A tryptophan on the target's last helix marked one edge of the binding site, which ran across neighbouring helices and a proline-containing loop. The target was the putative protein ID483 of Bradyrhizobium japonicum, and the binder was an antibody Fv. All structures and binding effects described here were computed, and none was measured.

Target sequence: MPKKAVKLPNGAVWASQKDAEAHFREIRDKFPPRNKIGPGPEFEDLLALLTLYDINWPAEESKIGSGVSYFETRINRTNGGRTIGFWVVRSDGTSLDFSFIKAIAWASRQS

Starting design: VH: EVQLVQSGAEVKKPGASVKVSCKASGFSFLWQLNHWVRQRPGQGLEWIGWINPGLRSTMFDPKFQGKARITVDASISTAYLELSRLRSDDTAVYYCSRNNLEYWGQGTLVTVSS VL: AVVMTQTPLSLPVTLGQPASISCKSSQSLLDNDGMHNLNWFQQRPGQSPKRLIYLVSNRLSGVPDRFSGSGSGTDFTLKISRVEAEDLGVYYCWQFLGLQITFGQGTKLEIK

Predicted starting complex, target first:
């Protein structure tokens, strides 16, 4: 099957899901746990991705919620394993994780 | 609590332009798409387009491309819809909406008649 | 663009009886993540639209359980198990694929 491009509302474009995944993995690796992802190009890309992914939910289920303060990475402990994932820290101090893999899959459908 | 308050009704002649405003209350202005939707008398909903206020990017339904313009003034949390070259079949109620069409303004009636 | 087609466009009902509204899309709404961004509005006379259902089958908070959504791919259904007077109005399906929204034509639910 032909690969689908991934395009985000900020104008970022990748030729495939794999290319977009590689980009966000590089961001994840650049900002290990305890390092905030504040204003800058990585923040802009994460915000654009999350904004697009958030169209799937009504306001009460929004991952953006009250607004974005910053992003960060955290260690997620699951059944027998450990992963590093992105978290959004909202303006009201609450936080949630989100899957950049799922968000990119959704974004590829929007392209 | 999100509230959307739109500017008042407009009466225009064919060929004119109109600019409708939508003031949002709340801290989330930059983080949510601002949509514009119209409803012509006795007809269904038509999506016009959205703007992402934080990124200032827009998207339009093809039939409104070049006819509609969507802008924002973030300093007063306000989005605008501008329609040009009005025709009588542009007579409609124009709504702004946010948070994936969950919050709606009260609507602005634009009447285009000679 | 994705075309959304509703049937019927007018649905006369008797209060207390079930109602069923069909929505078909011109292309599959299934994304690579297994979700369908297919939504339903209710618009009561003189009011702005109100969200009822998101992601095919999830009711928004405050929506009575007599409303249910189902479907996949290109075929979707909104059901009202027992119509009440407050349910009268127009129902729209809509989707948000390709960063563009399209609405069905609407189905007017009205008394027989």
């Amino acid at each position: 099957m032909p690969k689908k491009a991934v395009k985000l509302p900020n104008g970022a474009v990748w030729a495939s899901q794999k290319d977009a995944e590689a980009h966000f993995r590089e961001i994840r690796d650049k900002f290990p746990p305890r390092n905030k992802i504040g204003p800058g190009p990585e923040f802009e890309d994460l915000l654009a991705l999350l904004t697009l992914y958030d169209i799937n939910w009504p306001a009460e289920e929004s991952k953006i919620g009250s607004g974005v303060s910053y992003f960060e990475t955290r260690i997620n402990r699951t059944n027998g394993g450990r992963t590093i994932g992105f978290w959004v820290v909202r303006s009201d101090g609450t936080s949630l994780d989100f899957s950049f893999i799922k968000a990119i899959a959704w974004a590829s459908r929007q392209s | 609590e999100v509230q959307l308050v739109q500017s008042g009704a407009e009466v225009k002649k064919p060929g004119a332009s109109v600019k409708v405003s939508c003031k949002a209350s709340g801290f989330s202005f930059l983080w949510q798409l601002n949509h514009w939707v119209r409803q012509r008398p006795g007809q269904g909903l038509e999506w016009i387009g959205w703007i992402n206020p934080g990124l200032r990017s827009t998207m339009f339904d093809p039939k409104f491309q070049g006819k509609a313009r969507i802008t924002v003034d973030a300093s007063i949390s306000t989005a605008y819809l501008e329609l040009s070259r009005l025709r009588s079949d542009d007579t409609a109620v124009y709504y702004c909406s946010r948070n994936n069409l969950e919050y709606w303004g009260q609507g602005t009636l634009v009447t285009v008649s000679s | 663009a994705v075309v959304m087609t509703q049937t019927p466009l007018s649905l006369p009902v008797t209060l207390g009886q079930p109602a069923s509204i069909s929505c078909k899309s011109s292309q599959s709404l299934l994304d690579n993540d297994g979700m369908h961004n297919l939504n339903w509005f209710q618009q009561r006379p003189g009011q702005s639209p109100k969200r009822l259902i998101y992601l095919v089958s999830n009711r928004l908070s405050g929506v009575p359980d007599r409303f249910s959504g189902s479907g996949s791919g290109t075929d979707f259904t909104l059901k009202i198990s027992r119509v009440e007077a407050e349910d009268l109005g127009v129902y729209y399906c809509w989707q948000f694929l390709g960063l563009q929204i399209t609405f069905g034509q609407g189905t007017k639910l009205e008394i027989k």

Numbering runs sequentially along each chain rather than by an antibody scheme. Binder residues are marked VH or VL, and unmarked residues belong to the target. Each mutant was made from, and compared with, the template, meaning the best design up to that point.

The edits VH Ser57→Asn, VL Ser28→Gly, VL Leu55→Ile and VL Leu99→Phe together rendered the binder far less sticky in the prediction. In the template, VH Ser57 had hydrogen-bonded to the Pro9 backbone, and the VL Ser28 backbone to Arg109. VL Leu55 had rested on Asn56, and VL Leu99 on Leu52 and Gln110. The mutant could not be placed reliably on the target, so no single edit could be blamed. The template stayed.

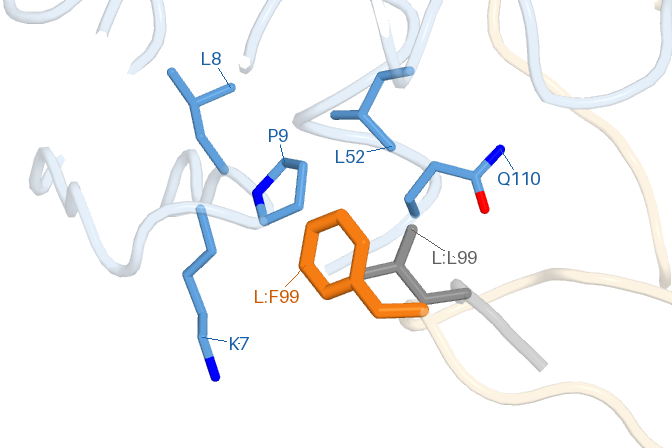
VL Leu99→Phe near Pro9, Leu52 and Gln110, with the old side chain gray, the new one orange and the target's residues blue. Dashes in these pictures mark polar contacts in a single prediction; the text goes by what most predictions agree on, which may be fewer bonds.

With VH Glu102→Asp and VL Asp31→Leu, predicted affinity came out ahead. In CDR-H3, the shorter acid traded a hydrogen bond to the Ala59 backbone for packing against that residue. In CDR-L1, VL Asp31 had lain against Trp106 and Arg109, and the leucine kept the Trp106 contact. A nonpolar side chain plausibly suited the indole ring better than a carboxylate, though neither edit was tested alone. CDR-H1 also gained contacts with Ile64, Ser66 and Gly67. This mutant became the template.

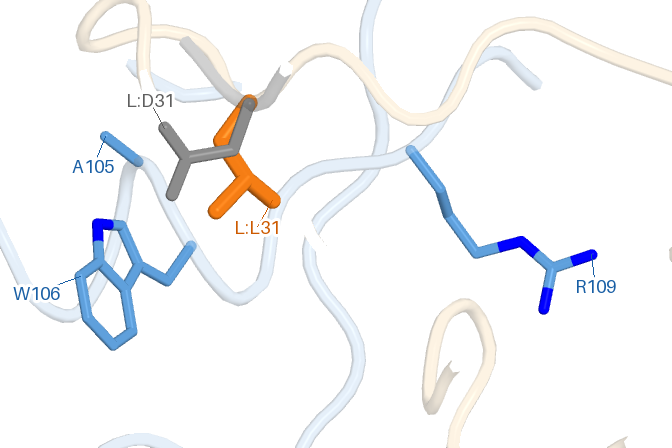
VL Asp31→Leu beside Ala105, Trp106 and Arg109.

VH Leu55→Tyr with VL Gly98→Gln likely made the binder neither tighter nor looser in the model. The tyrosine in CDR-H2 lay on Asn10 and Glu44, just as the leucine had. The glutamine in CDR-L3 only grazed Ala107, where glycine had made no lasting contact. The extra bulk apparently found little to grip, and neither edit was kept.

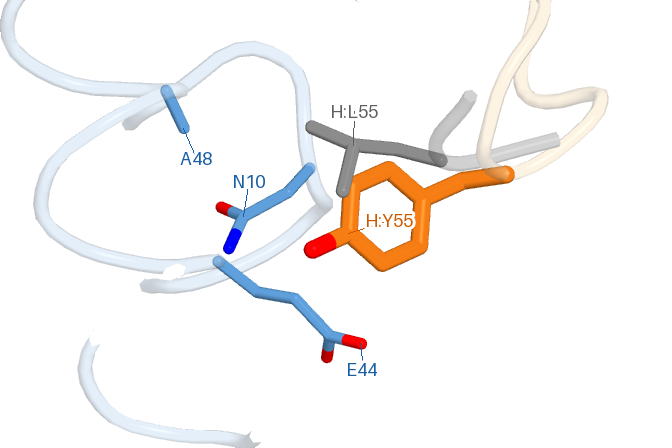
VH Leu55→Tyr with Asn10, Glu44 and Ala48.

Consider VH Trp31→Thr with VH Asn100→Gly, which tended to leave modelled binding alone. The tryptophan in CDR-H1 had covered Phe43 and Leu47, whereas threonine reached only Leu47. Glycine gave up the asparagine's hydrogen bonds to the Asp54 and Trp57 backbones. New packing elsewhere, on Pro9, Thr51 and Glu60, may have offset these losses. The template was unchanged.

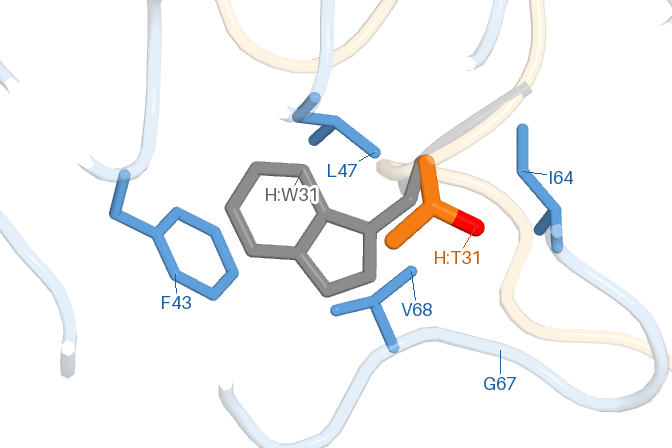
VH Trp31→Thr among Phe43, Leu47, Ile64 and Val68.

The mutant carrying VH Asn99→Gln and VL Gly98→Asn showed a predicted gain in affinity. The glutamine in CDR-H3, one methylene longer, packed against Thr51 instead of hydrogen-bonding to its backbone. The new VL asparagine just brushed Arg109, and VL Asn32 gained a bond to the Ala105 backbone. These small shifts did not clearly explain the gain. Both edits were carried forward.

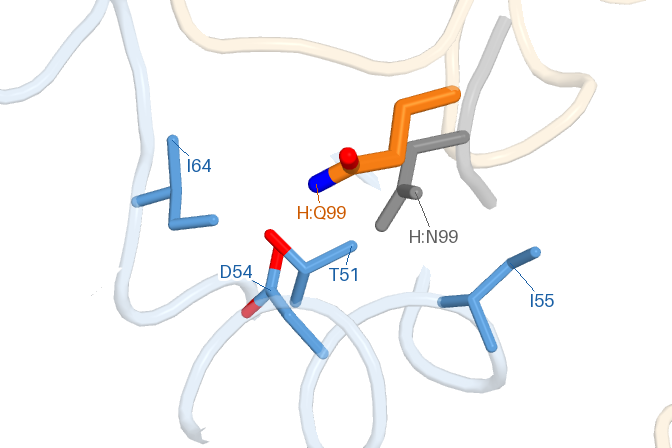
VH Asn99→Gln with Thr51, Asp54, Ile55 and Ile64.

The predicted effect of VH Gln32→Lys with the reversion VH Gln99→Asn was much weaker binding. The two glutamines had packed on Ile64 and Thr51 respectively, and the mutant had no trustworthy pose. Earlier templates had tolerated VH Asn99, so suspicion fell on the lysine, whose charge could be costly beside nonpolar Ile64. That remained an inference, and both edits were dropped.

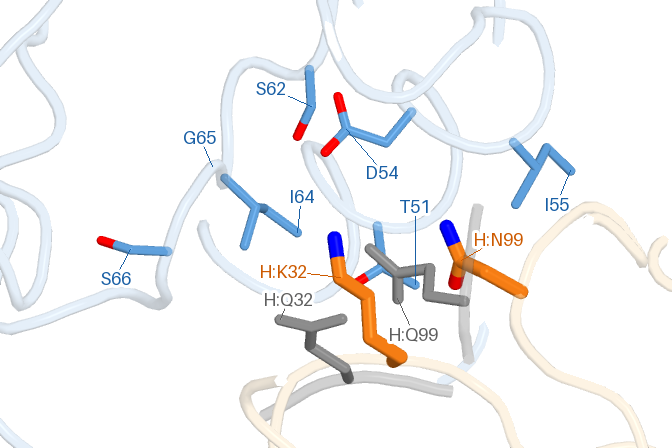
VH Gln32→Lys and VH Gln99→Asn near Thr51, Ile55, Ile64 and Gly65.

On its own, VL Leu97→Ser made the binder stickier in the model. The leucine in CDR-L3 had leaned on Arg109, while the serine lay against Gln110. A small polar side chain may have fitted this polar tail of the target more comfortably. Elsewhere, VH Trp31 reached Pro39, and VL Asn37 lost its hydrogen bond to Asn56. The serine entered the template.

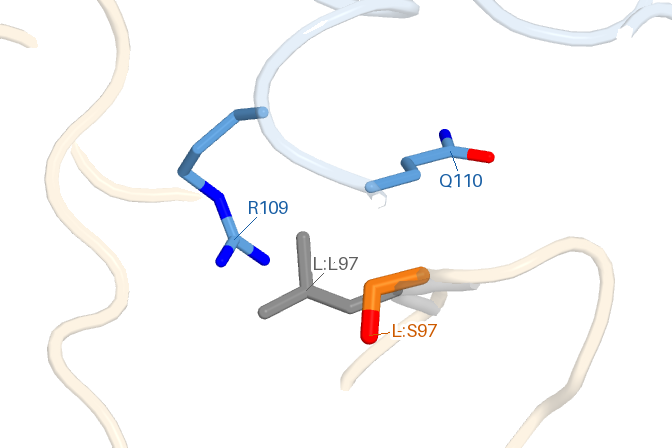
VL Leu97→Ser beside Arg109 and Gln110.

For VL Tyr54→Asn, computed affinity came out far behind the template's. This framework tyrosine had spread across Trp57, Pro58 and Glu61. Asparagine still touched the first two and added a hydrogen bond to the Asn56 backbone, but it lost Glu61, and VH Leu55 came away from Leu47 and Ala48. Aromatic rings pack well against proline, and the new bond probably could not replace that broad face. The tyrosine was retained.

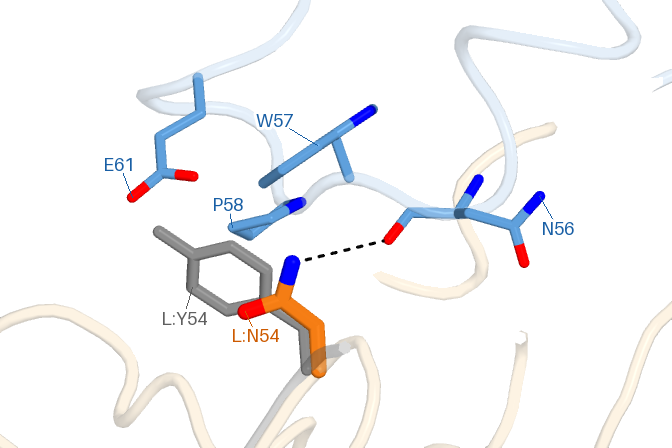
VL Tyr54→Asn against Asn56, Trp57, Pro58 and Glu61.

VL Leu30→Ala with VL Asn37→Thr gave a binder predicted to hold about as tightly as the template. The leucine had hardly met Arg109, and the alanine bonded to it through the backbone, which needs no particular side chain. The threonine packed on Asn56 but lacked the asparagine's hydrogen bond to Arg109, and VL Asn32 lost hold of Ala105 and Ser108. Gains and losses seemed to cancel, so the template stood.

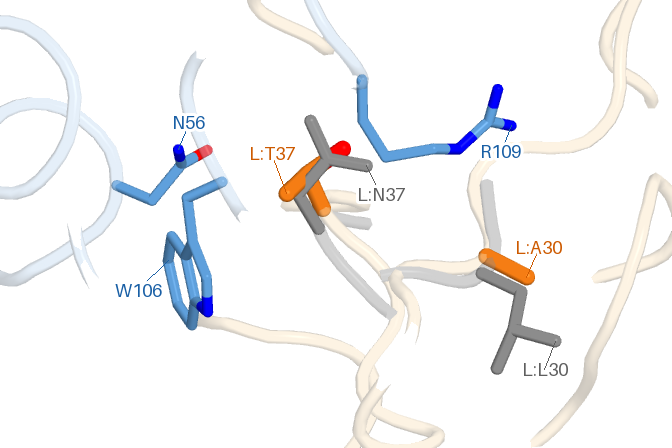
VL Asn37→Thr and VL Leu30→Ala with Asn56, Trp106 and Arg109.

Pairing VH Gln32→His with VL Met35→His tended to worsen modelled binding. The VH histidine preserved the glutamine's packing on Ile64 and its hydrogen bond to the Gly65 backbone. The VL histidine settled on Trp106, which methionine had only skimmed. Nothing at the edited sites explained the decline, although VH Trp31 lost Pro39 and VL Ser97 lost Gln110. The pair was not adopted.

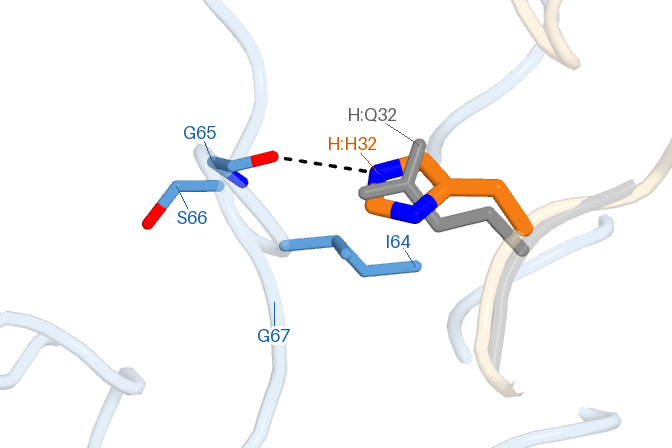
VH Gln32→His alongside Ile64, Gly65, Ser66 and Gly67.

The combination of VH Leu33→Phe, VH Ser57→Asp, VL Ser28→Ala and VL Tyr54→Leu brought a large predicted loss in affinity. The original residues had engaged Thr51, the Pro9 backbone, Arg109 and the Trp57 loop, respectively, and no dependable pose emerged for the mutant. Removing the VL Tyr54 ring had already been costly and might have sufficed here. However, VH Ser57 and VL Ser28 had also been replaced in the first mutant, which likewise lost its pose. The template remained.

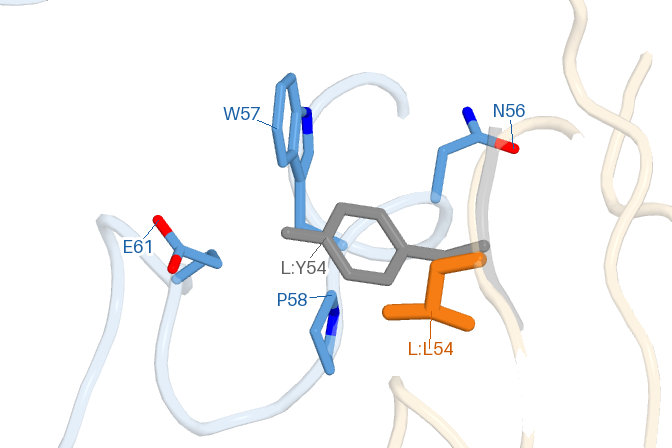
VL Tyr54→Leu, laid onto the earlier design's pose, with Asn56, Trp57, Pro58 and Glu61.

With VH Trp31→Thr, VH Gln32→His, VH Gly54→Ala and VL Met35→His together, the expected effect was stronger binding. The threonine gave up the tryptophan's contacts with Pro39 and Phe43, kept Leu47, and both packed on Val68 and hydrogen-bonded to its backbone. VH His32 added Ser66 to the glutamine's Ile64 and Gly65 contacts. The alanine grazed Leu47, which glycine had not steadily reached, and VL His35 again lay on Trp106.

The same histidines had lowered predicted binding in this very template, so VH Thr31, VH Ala54 or both changed the result. Perhaps removing the bulky indole let CDR-H1 settle along the Ile64 to Val68 stretch. This mutant became the template.

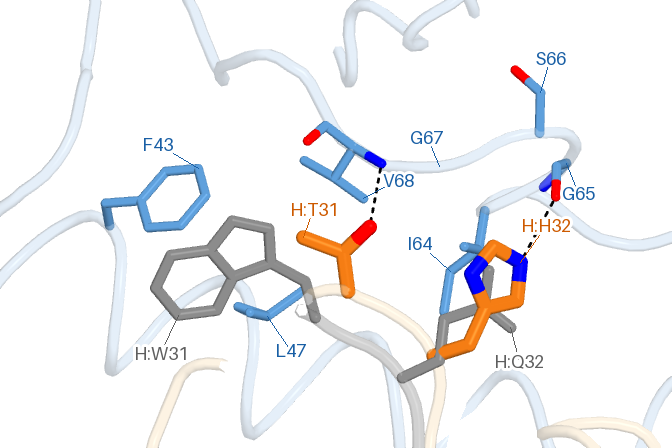
VH Trp31→Thr and VH Gln32→His with Leu47, Ile64, Gly65, Ser66 and Val68.

VH Thr31→Leu, VH Leu55→Tyr, VL Ser61→Tyr and VL Trp94→Val left the binder far less sticky by prediction. Lacking a hydroxyl, VH Leu31 packed on Leu47, Gly67 and Val68 without the threonine's hydrogen bond, and its neighbours lost their bonds to Gly65 and Ser66. VH Tyr55 exchanged Ala48 for Asn10, VL Tyr61 kept the backbone bond to Glu60, and VL Val94 lost a faint contact with Ile55. A loosened CDR-H1 was one plausible cause, but removing VL Trp94 could also have disturbed the antibody's own packing. None of these edits was kept.

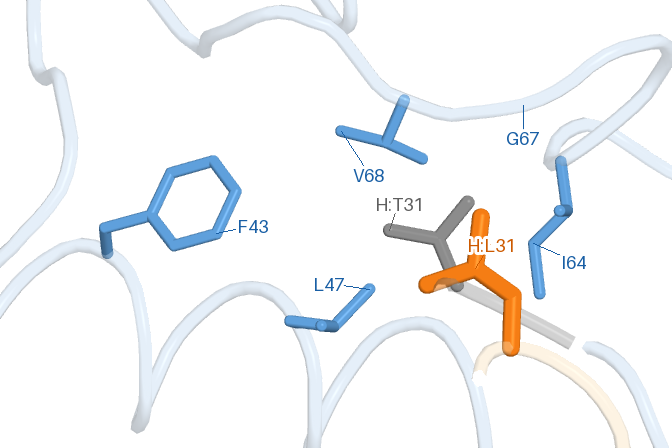
VH Thr31→Leu among Phe43, Leu47, Gly67 and Val68.

For VH Ser28→Thr with VL Leu30→Ala, modelled affinity came out even. The threonine kept the serine's backbone pairing with Ser66 and added hydrogen bonds to that residue's backbone and to Ser91. The alanine skimmed Gln110, much as leucine had skimmed Arg109. The added bonds may merely have replaced bonds to water, and the template was left as it was.

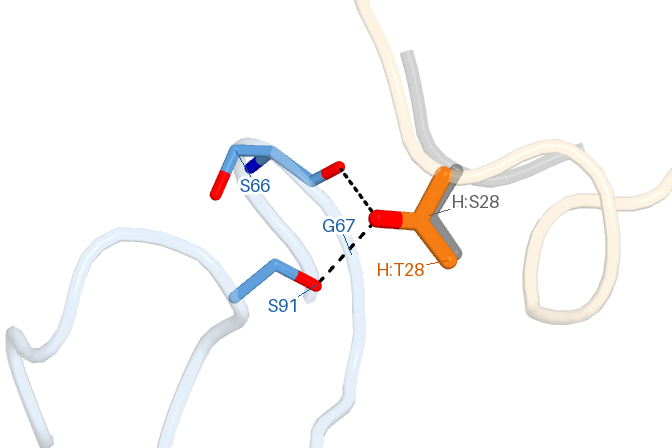
VH Ser28→Thr with Ser66, Gly67 and Ser91.

VL Leu30→Ala with VL Asn32→Asp was predicted to leave the binder neither tighter nor looser. The alanine again bonded to Arg109 through its backbone. The aspartate kept the asparagine's hydrogen bond to Gln17, lost its packing on Ala105, and formed salt bridges with Lys4 and Arg109. Surface salt bridges often yield little once desolvation is paid for, and VL Asn37 and VL Arg51 also lost hydrogen bonds, to Arg109 and Ile55. The edits were not taken up.

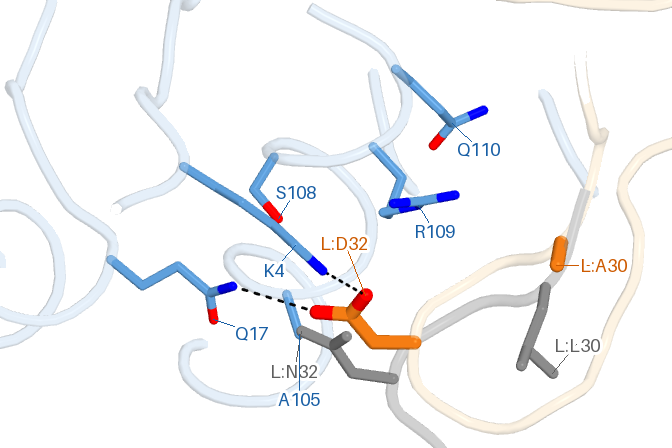
VL Asn32→Asp and VL Leu30→Ala with Lys4, Gln17, Ala105 and Arg109.

The best design overall was therefore the template that introduced VH Thr31. It carried VH Trp31→Thr, Gln32→His, Gly54→Ala, Asn99→Gln and Glu102→Asp, together with VL Asp31→Leu, Met35→His, Leu97→Ser and Gly98→Asn. It was predicted to bind far better than the start, with a confidently modelled interface.

Final design: VH: EVQLVQSGAEVKKPGASVKVSCKASGFSFLTHLNHWVRQRPGQGLEWIGWINPALRSTMFDPKFQGKARITVDASISTAYLELSRLRSDDTAVYYCSRQNLDYWGQGTLVTVSS VL: AVVMTQTPLSLPVTLGQPASISCKSSQSLLLNDGHHNLNWFQQRPGQSPKRLIYLVSNRLSGVPDRFSGSGSGTDFTLKISRVEAEDLGVYYCWQFSNLQITFGQGTKLEIK

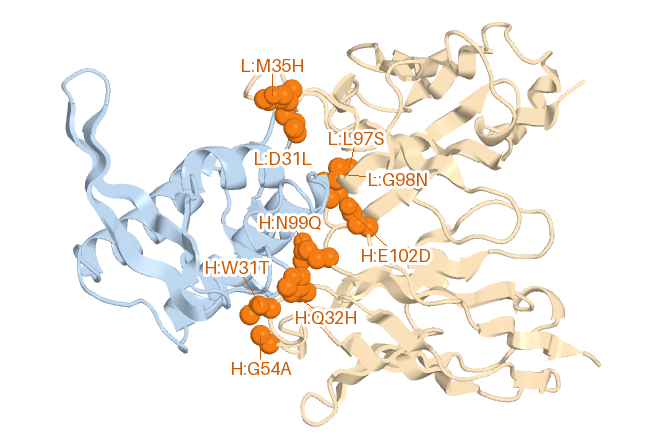
The whole final complex, with the target pale blue, the binder pale orange and the side chains that differ from the start as orange spheres.

The predictions favored an aromatic ring at VL 54 over Trp57 and Pro58, and a small polar residue at VL 97 near Arg109 and Gln110. Single edits supported both preferences. Less certainly, they favored VH Thr31 and VH His32 together, combining packing with hydrogen bonds to the backbone between Ile64 and Val68. They also leaned toward VH Gln99 against Thr51, VH Asp102 at Ala59, and VL Leu31 on Trp106. Nonpolar or aromatic side chains at VH 33, VH 50, VL 96 and VL 99 covered Leu52 and Ile55 in the final model.

Extra polar bonds at the rim, from VH 28 or VL 32, brought no predicted gain in the pairs tried. The clearest thing to avoid was losing the ring at VL 54. Lysine at VH 32, leucine at VH 31, and replacements of VH Ser57, VL Ser28 or VL Trp94 also warranted caution, although each appeared only alongside other edits.